How can a small helical protein grip a surface that mixes exposed hydrocarbon, charged side chains and loop backbone? Covering the greasy parts releases water, but any polar group buried along the way needs a new partner. That is the problem this site on a ladderlectin-like protein poses for a 78-residue minibinder.

The target sequence: MWISVAFILALAVSGVNSNGFRHGRRCPPSWEKFEMQCFKFFSDLKPWAEAEKKCLELGGNLASVHDSHTSGFLKTFLRKCASGMPRTWIGAHDAIKNNVWFWSDGSKFDYSDWLTGEPNDNGGKENCVELAYGAEQRWNDLDCATPLNFICLISLPAC

The starting binder: QPSPYYSPETRAYVRLYLAMNPADRQEYYEELLELNRNGPADREELERERIELAQRYARRIIAARGDPAALRALLEMQ

The two are predicted to dock like this:
Amino acid sequence: MWISVAFILALAVSGVNSNGFRHGRRCPPSWEKFEMQCFKFFSDLKPWAEAEKKCLELGGNLASVHDSHTSGFLKTFLRKCASGMPRTWIGAHDAIKNNVWFWSDGSKFDYSDWLTGEPNDNGGKENCVELAYGAEQRWNDLDCATPLNFICLISLPAC
Amino acid sequence: QPSPYYSPETRAYVRLYLAMNPADRQEYYEELLELNRNGPADREELERERIELAQRYARRIIAARGDPAALRALLEMQ
Repeated sequence: MWISVAFILALAVSGVNSNGFRHGRRCPPSWEKFEMQCFKFFSDLKPWAEAEKKCLELGGNLASVHDSHTSGFLKTFLRKCASGMPRTWIGAHDAIKNNVWFWSDGSKFDYSDWLTGEPNDNGGKENCVELAYGAEQRWNDLDCATPLNFICLISLPAC
Repeated sequence: QPSPYYSPETRAYVRLYLAMNPADRQEYYEELLELNRNGPADREELERERIELAQRYARRIIAARGDPAALRALLEMQ
């Protein structure tokens, strides 16, 4: 098997990744596909806004979650990426208006998986949402300045 | 499109956010989160400053690109 670096780079420029396949409706290298969405975990601890900036630079956003199937996928995915079920930023926030929840990608906020008793609006300054520590990794509102791991999402076109 | 169940003001925020390019969004979030952390303790004053911040970004986007969604958002914020 002989695949040169120049050949791999030429395929990448033409939309084919390092696997030699056309890249169209496929996730970039090192991203995990689930349905028509691509996810990537980052262990670089960042405040929420810096995590969102990183995702934007990669062409995506902090992950949005719209159903229990995607929620379950993310929990399984995080177990593969880290042994401790890490605290992880997702794209949910109420920073624009307290108690009105948004996804940073602008999609409808139509699903939640809050820990019991959450969101609690602790002091009115917990405006960002984490997948909390522990096996359940349910949602908790948290001070957006807290440095955490994060998940980016890129959506693939349906056609 | 913003959810029809949002108030008109909230829909204006969503519309403005969707009109932002990535650089606008990053800058907006940085200022918004700083305002939330260090801005007025009074909730009504904070809300007014959040609205003023959003209006400033809407005007900037309109001036830079003539974006009709940013204009609509600005008009809906009063």

Every structure and outcome here is a computer prediction, and none has been measured.

At the outset, the binder's first helix lies along target Ile96, Phe102 and Gly106, its second crosses target Trp48, Lys53 and Ala95, and its third reaches target Asn98. Each mutant carries edits to the current lead, which is initially the starting binder.

Should a mutant with alanine in place of Gln26 be a priority to make?

Prediction: Yes; modelled binding rises sharply. This second-helix position rests against target Lys53 both before and after the edit, but the binder settles into a different pose. A methyl group may let the helix sit more comfortably beside the lysine than a long, polar glutamine does, and alanine also favors helix formation. This mutant becomes the current lead.

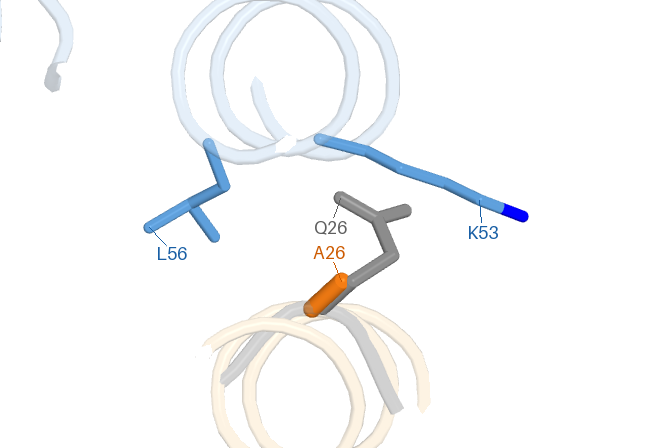
Alanine in place of Gln26 near target Lys53 and Leu56, with the old binder laid onto the new pose, the old side chain gray, the new one orange and target residues blue. These views use one predicted model apiece and draw its polar contacts as dashes; some don't hold up in repeat predictions, and the text doesn't count them.

Would valine in place of Thr10, with glutamine in place of Tyr17, compromise the binder's hold?

Prediction: Unlikely; the hold is expected to tighten. Both edits lie in the first helix. Valine keeps threonine's contact with target Phe102, offering the ring a methyl instead of a hydroxyl. Gln17 trades tyrosine's packing on target Ser104 for a hydrogen bond to the backbone of target Trp103. The pose shifts, bringing binder Tyr6, Glu9 and Tyr13 against target Lys108, Lys97 and Phe102, respectively. Either edit could be responsible, and both pass into the current lead.

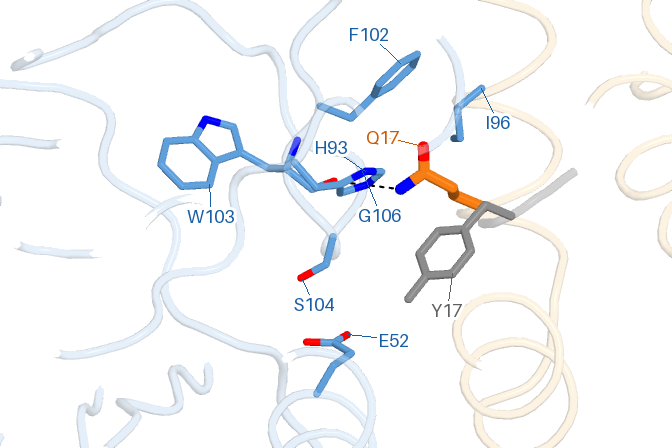
Glutamine in place of Tyr17, with target His93, Phe102, Trp103 and Ser104.

Does glutamine in place of Tyr5, with tyrosine in place of Arg25, help, hurt or do neither?

Prediction: It hurts computed binding badly. Tyr5, in the opening loop, lies against target Lys108, whereas glutamine finds no lasting partner. In the second helix, Tyr25 still touches target Leu56 but lacks arginine's hydrogen bond to the target Ser104 backbone, perhaps because a rigid ring cannot reach it. Binder Glu47 also loses its salt bridge to target Lys97. Neither edit is kept.

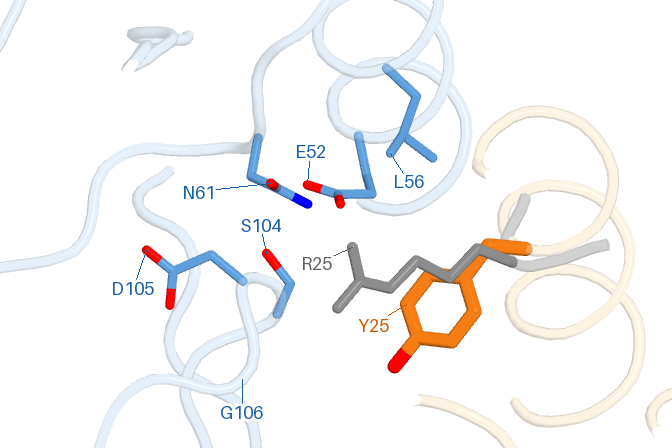
Tyrosine in place of Arg25, with target Glu52, Leu56 and Ser104.

Which binds more tightly, the current lead or a mutant with methionine in place of Leu18 and alanine in place of Arg50?

Prediction: The current lead is expected to. From the third helix, Arg50 lies along target Ile96 and hydrogen-bonds to target Asn98 and the Ala95 backbone. Alanine can only graze Ile96. Met18, in the first helix, likewise pulls away from target Gly106. Losing arginine's reach and hydrogen-bond donors is a plausible cause, though the edits are not separated. Both are dropped.

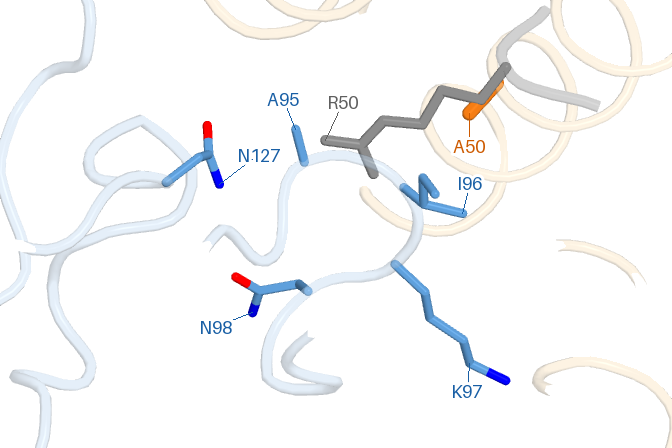
Alanine in place of Arg50, with target Ala95, Ile96 and Asn98.

With alanine in place of Glu9 and glutamate in place of Arg37, does the mutant retain, exceed or fall short of the current lead's binding?

Prediction: It falls far short, and the model cannot place it reliably. In the current lead, first-helix Glu9 forms a salt bridge with target Lys97, while second-helix Arg37 only brushes target Lys125 and Ala145. Reversing the charge at 37 might bring repulsion from target Asp143, but without a trustworthy pose that is conjecture. The edits are discarded.

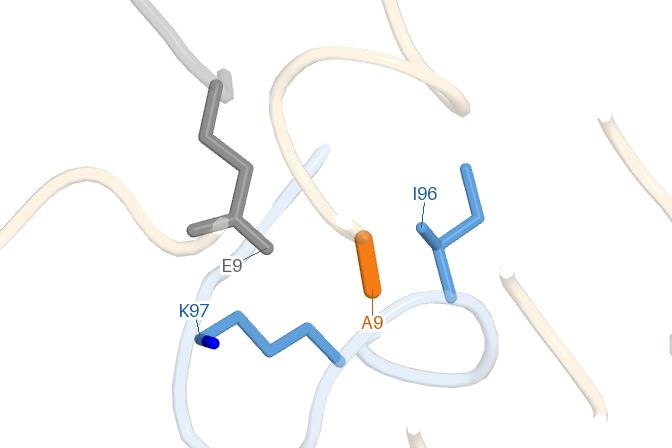
Alanine in place of Glu9 near target Ile96 and Lys97, with the mutant laid onto the earlier design's pose.

After phenylalanine goes in place of Tyr29 and valine in place of Ile51, does the binder bind more or less avidly?

Prediction: Much less avidly, the model suggests. Tyr29, in the second helix, sits against target Trp48, Glu52 and Ser104 and hydrogen-bonds to the Ser104 backbone. Phenylalanine keeps Trp48 but moves toward target His93, Ala95, Cys128 and Cys144. The pose changes, and binder Glu9 parts from target Lys97. Third-helix position 51 has no stable target contact either way, so the hydroxyl, which suits a partly polar spot, is the likelier loss. The current lead stands.

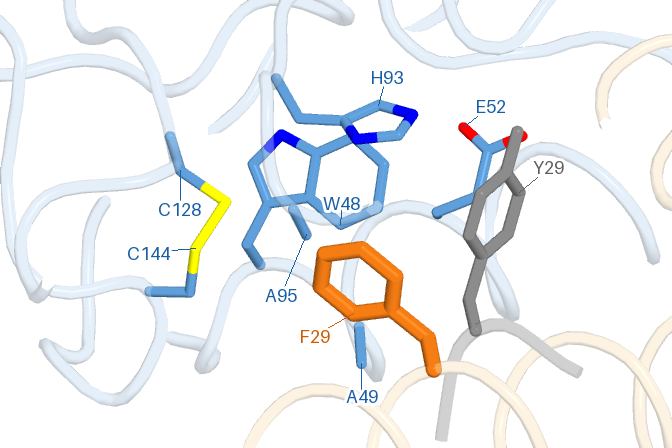
Phenylalanine in place of Tyr29, with target Trp48, Glu52, His93 and Cys144.

Is a mutant with lysine in place of Arg25 and valine in place of Ile61 worth prioritizing?

Prediction: Yes; computed binding rises. Lysine preserves both the packing on target Leu56 and the hydrogen bond to the Ser104 backbone, while binder position 61, in the third helix, stays off the interface. Elsewhere, binder Gln17 gains a hydrogen bond to target His93, and both it and binder Tyr28 settle against target Ile96. The edited residues' own contacts do not explain the gain. This mutant is now the current lead.

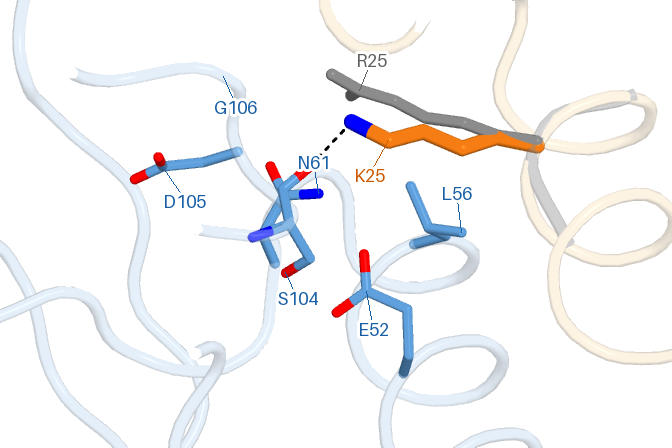
Lysine in place of Arg25, with target Glu52, Leu56 and Ser104.

Would phenylalanine in place of Tyr29, with tyrosine in place of Leu32, weaken the grip?

Prediction: Yes, probably severely, and no dependable pose emerges. Leu32, in the second helix, normally nestles against target Ala95 and Ile96, where a larger, polar-tipped ring may not fit. Position 29 again loses its hydroxyl, which adds to the suspicion without isolating it. Neither edit carries forward.

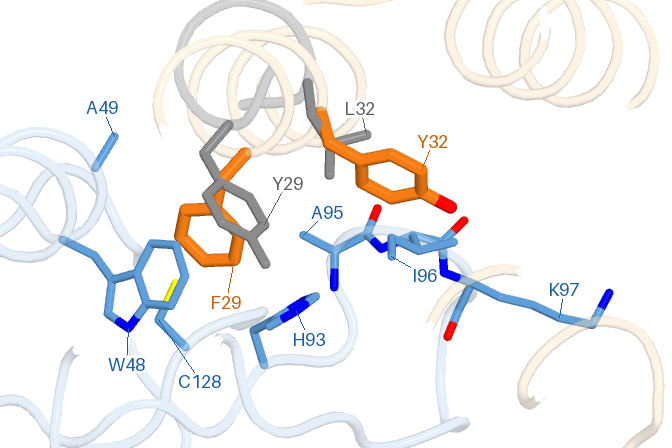
Phenylalanine in place of Tyr29 and tyrosine in place of Leu32 near target Trp48, Ala95 and Ile96, with the mutant laid onto the earlier design's pose.

How does threonine in place of Asn21, with aspartate in place of Glu76, rate: helpful, harmful or neutral?

Prediction: About neutral. These loop and fourth-helix positions have no persistent contact with the target. Binder Tyr29 gains contact with target His93 and loses its bond to the Ser104 backbone, so that particular bond appears dispensable. The current lead is unchanged.

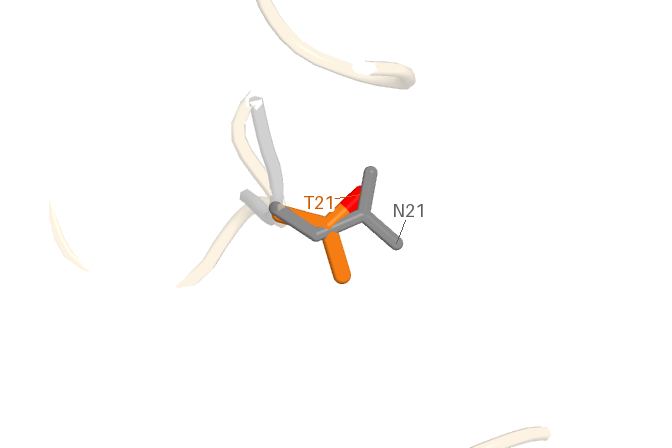
Threonine in place of Asn21, with no target residue close enough to draw.

Between the current lead and a mutant with glutamine in place of Glu9 and phenylalanine in place of Tyr28, which binds more tightly?

Prediction: Neither; they look equivalent in the model. Gln9 replaces the salt bridge to target Lys97 with a neutral hydrogen bond. Phe28, in the second helix, covers target Ile96 as tyrosine does, suggesting that the ring is enough here. The edits are not adopted.

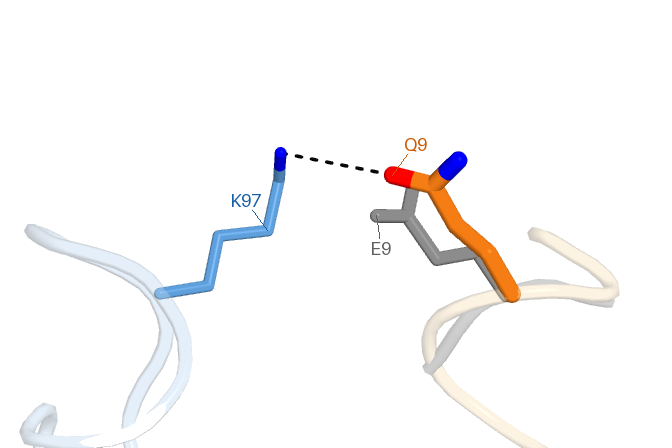
Glutamine in place of Glu9, with target Lys97.

Does valine in place of Leu33, with aspartate in place of Glu47, retain, exceed or fall short of the current lead's binding?

Prediction: It roughly retains the computed binding. Both side chains get shorter. Val33, in the second helix, keeps target Cys144 but gives up Ala49, and third-helix Asp47 loses the salt bridge to target Lys97. That ion pair may be worth little because water competes for both charges. The current lead stays.

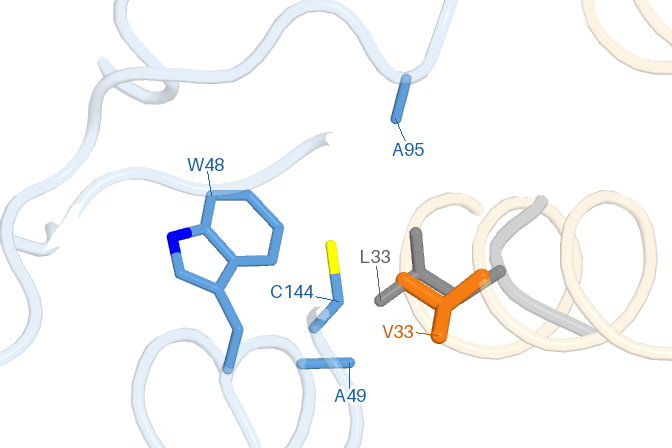
Valine in place of Leu33, with target Trp48, Ala49 and Cys144.

With only glutamine in place of Glu9, is binding more or less avid?

Prediction: Apparently neither; modelled binding is about the same. This time glutamine scarcely meets target Lys97, so the salt bridge seems expendable. Lost charge at position 9 is therefore unlikely to explain the earlier collapse by itself, which points to Glu37 or to alanine's small size. Glu9 remains.

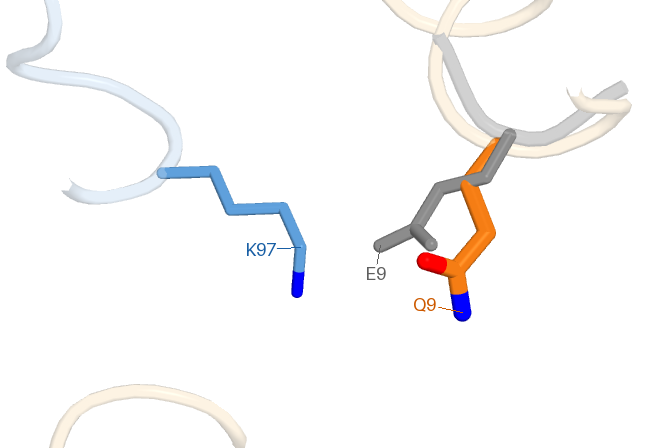
Glutamine in place of Glu9 as a single edit, with target Lys97.

Should valine in place of Ala19 be given priority?

Prediction: No; computed binding falls. Neither residue at this first-helix position holds on to the target, so the effect looks indirect. Binder Gln17 loses target His93 and Ile96, binder Tyr13 takes up His93, and binder Val14 leaves target Gly106. Valine branches close to the backbone and may disturb the helix or its packing within the binder. Ala19 is kept.

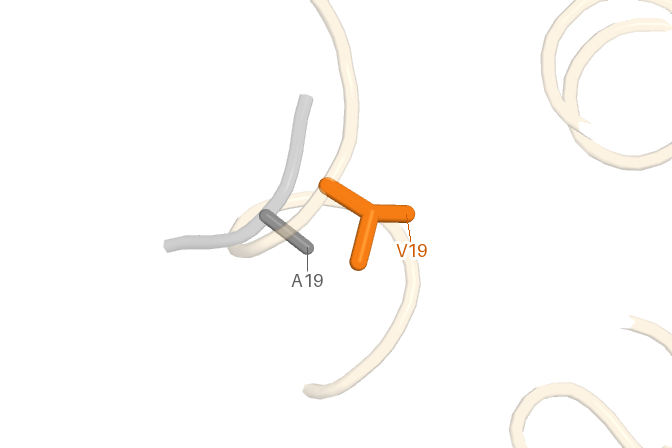
Valine in place of Ala19, with no target residue near enough to show.

Would arginine in place of Leu18, with phenylalanine in place of Tyr28, loosen the hold?

Prediction: Unlikely; the modelled hold stays about the same. Arginine keeps leucine's contact with target Gly106 and adds a hydrogen bond to its backbone, while Phe28 still covers target Ile96. The salt bridge from binder Glu9 to target Lys97 lapses. Position 18 seems able to accept a charged tip, but the edits are not retained.

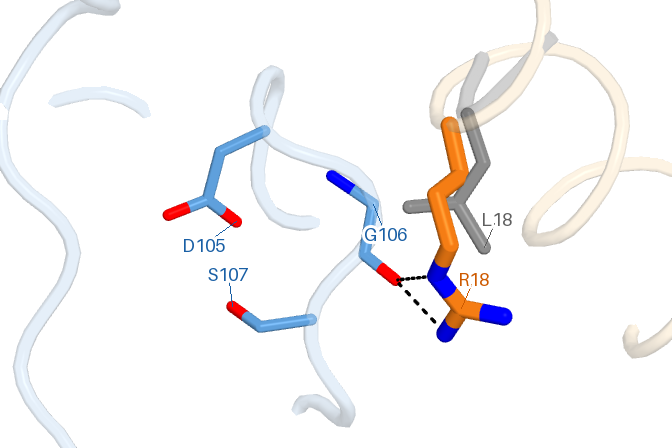
Arginine in place of Leu18, with target Asp105, Gly106 and Ser107.

Is alanine in place of Ser7 helpful, harmful or neutral?

Prediction: Essentially neutral. This loop position makes no regular target contact in either form. Binder Tyr29 switches its hydrogen bond from the target Ser104 backbone to His93, suggesting that either partner will serve. The current lead keeps Ser7.

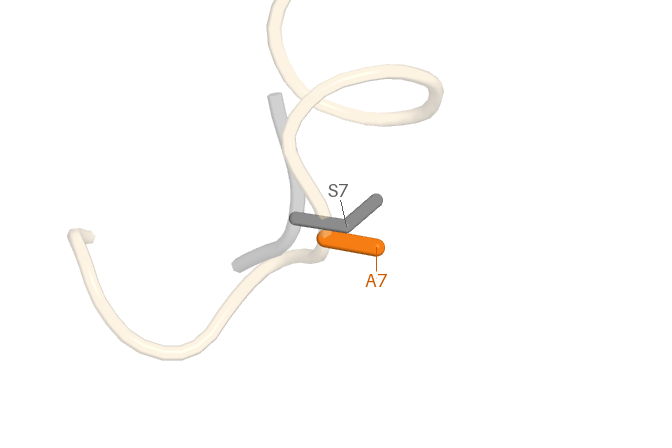
Alanine in place of Ser7, with no target residue within drawing range.

Which is the tighter binder, a mutant with glutamine in place of Tyr6 and methionine in place of Leu33, or the current lead?

Prediction: Neither; the model finds them comparable. Gln6 gives up the loop tyrosine's packing on target Lys108 and its hydrogen bond to the Phe109 backbone. Flexible Met33 keeps target Ala49 and Cys144 and extends to Trp48, Ala95 and Cys128. The effects may cancel, or both may be small. Binder Gln17 also loses target His93 and Ile96, so that loss alone probably does not explain the Val19 result. Neither edit is taken up.

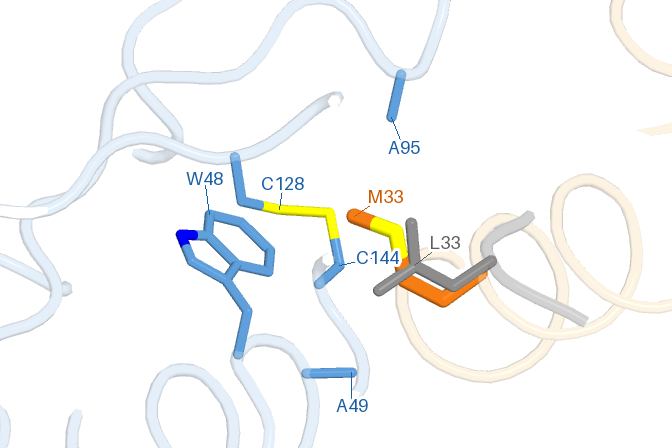
Methionine in place of Leu33, with target Trp48, Ala49, Ala95, Cys128 and Cys144.

With valine in place of Tyr6 and glutamine in place of Leu32, is the current lead's binding retained, exceeded or missed?

Prediction: Modelled binding falls far short. Val6 loses target Lys108 and Phe109, and Gln32 keeps target Ile96 but loses Ala95. Since Gln6 sheds the same loop contacts in a neutral mutant, suspicion falls on putting a polar amide against a nonpolar patch, although Met33 may have compensated there. Both edits are set aside.

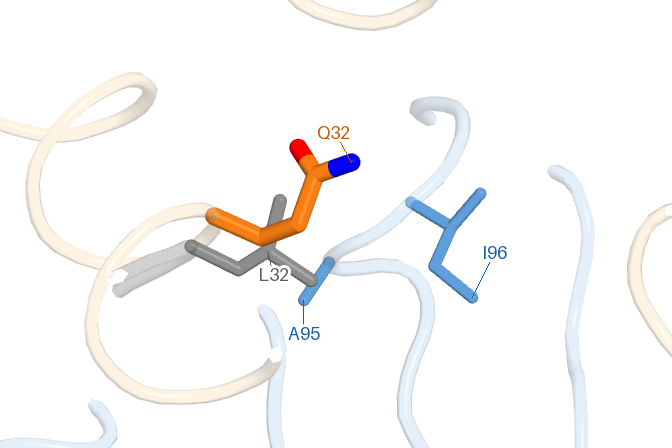
Glutamine in place of Leu32, with target Ala95 and Ile96.

The best design overall carries Val10, Gln17, Lys25, Ala26 and Val61. It has a confidently modelled interface and is predicted to bind far better than the starting binder.

Its sequence: QPSPYYSPEVRAYVRLQLAMNPADKAEYYEELLELNRNGPADREELERERIELAQRYARRVIAARGDPAALRALLEMQ

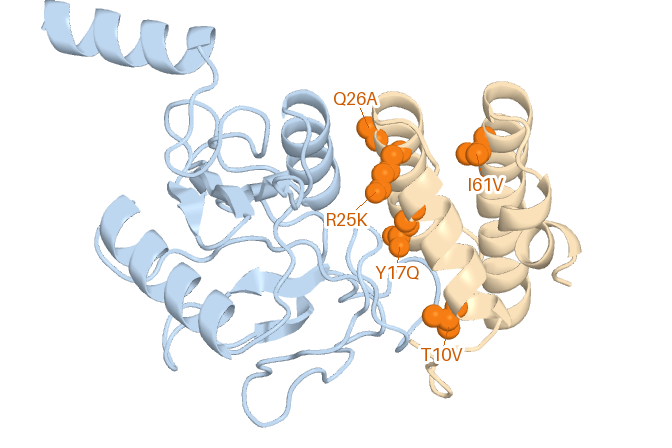
The whole final complex, with the target pale blue, the binder pale orange and the side chains that differ from the start as orange spheres.

The predictions favor a binder that covers the target's nonpolar patches and offers hydrogen bonds to the loops around them. Binder Val10, Tyr13 and Val14 cover target Phe102, while Leu32 and an aromatic ring at 28 cover Ile96. Position 33 accepts several nonpolar side chains against target Cys144. The clearest single preference is for small alanine over glutamine at 26, facing target Lys53.

The favored polar residues are Gln17 at the target Trp103 backbone, Lys25 at the Ser104 backbone, Arg50 at Ala95 and Asn98, and Tyr29 beside Trp48, though the evidence for each comes from paired edits. The individual salt bridges to target Lys97 seem optional. The predictions argue against valine at binder position 19 and, less certainly, against tyrosine at 25, phenylalanine at 29, tyrosine or glutamine at 32, glutamate at 37 and alanine at 50.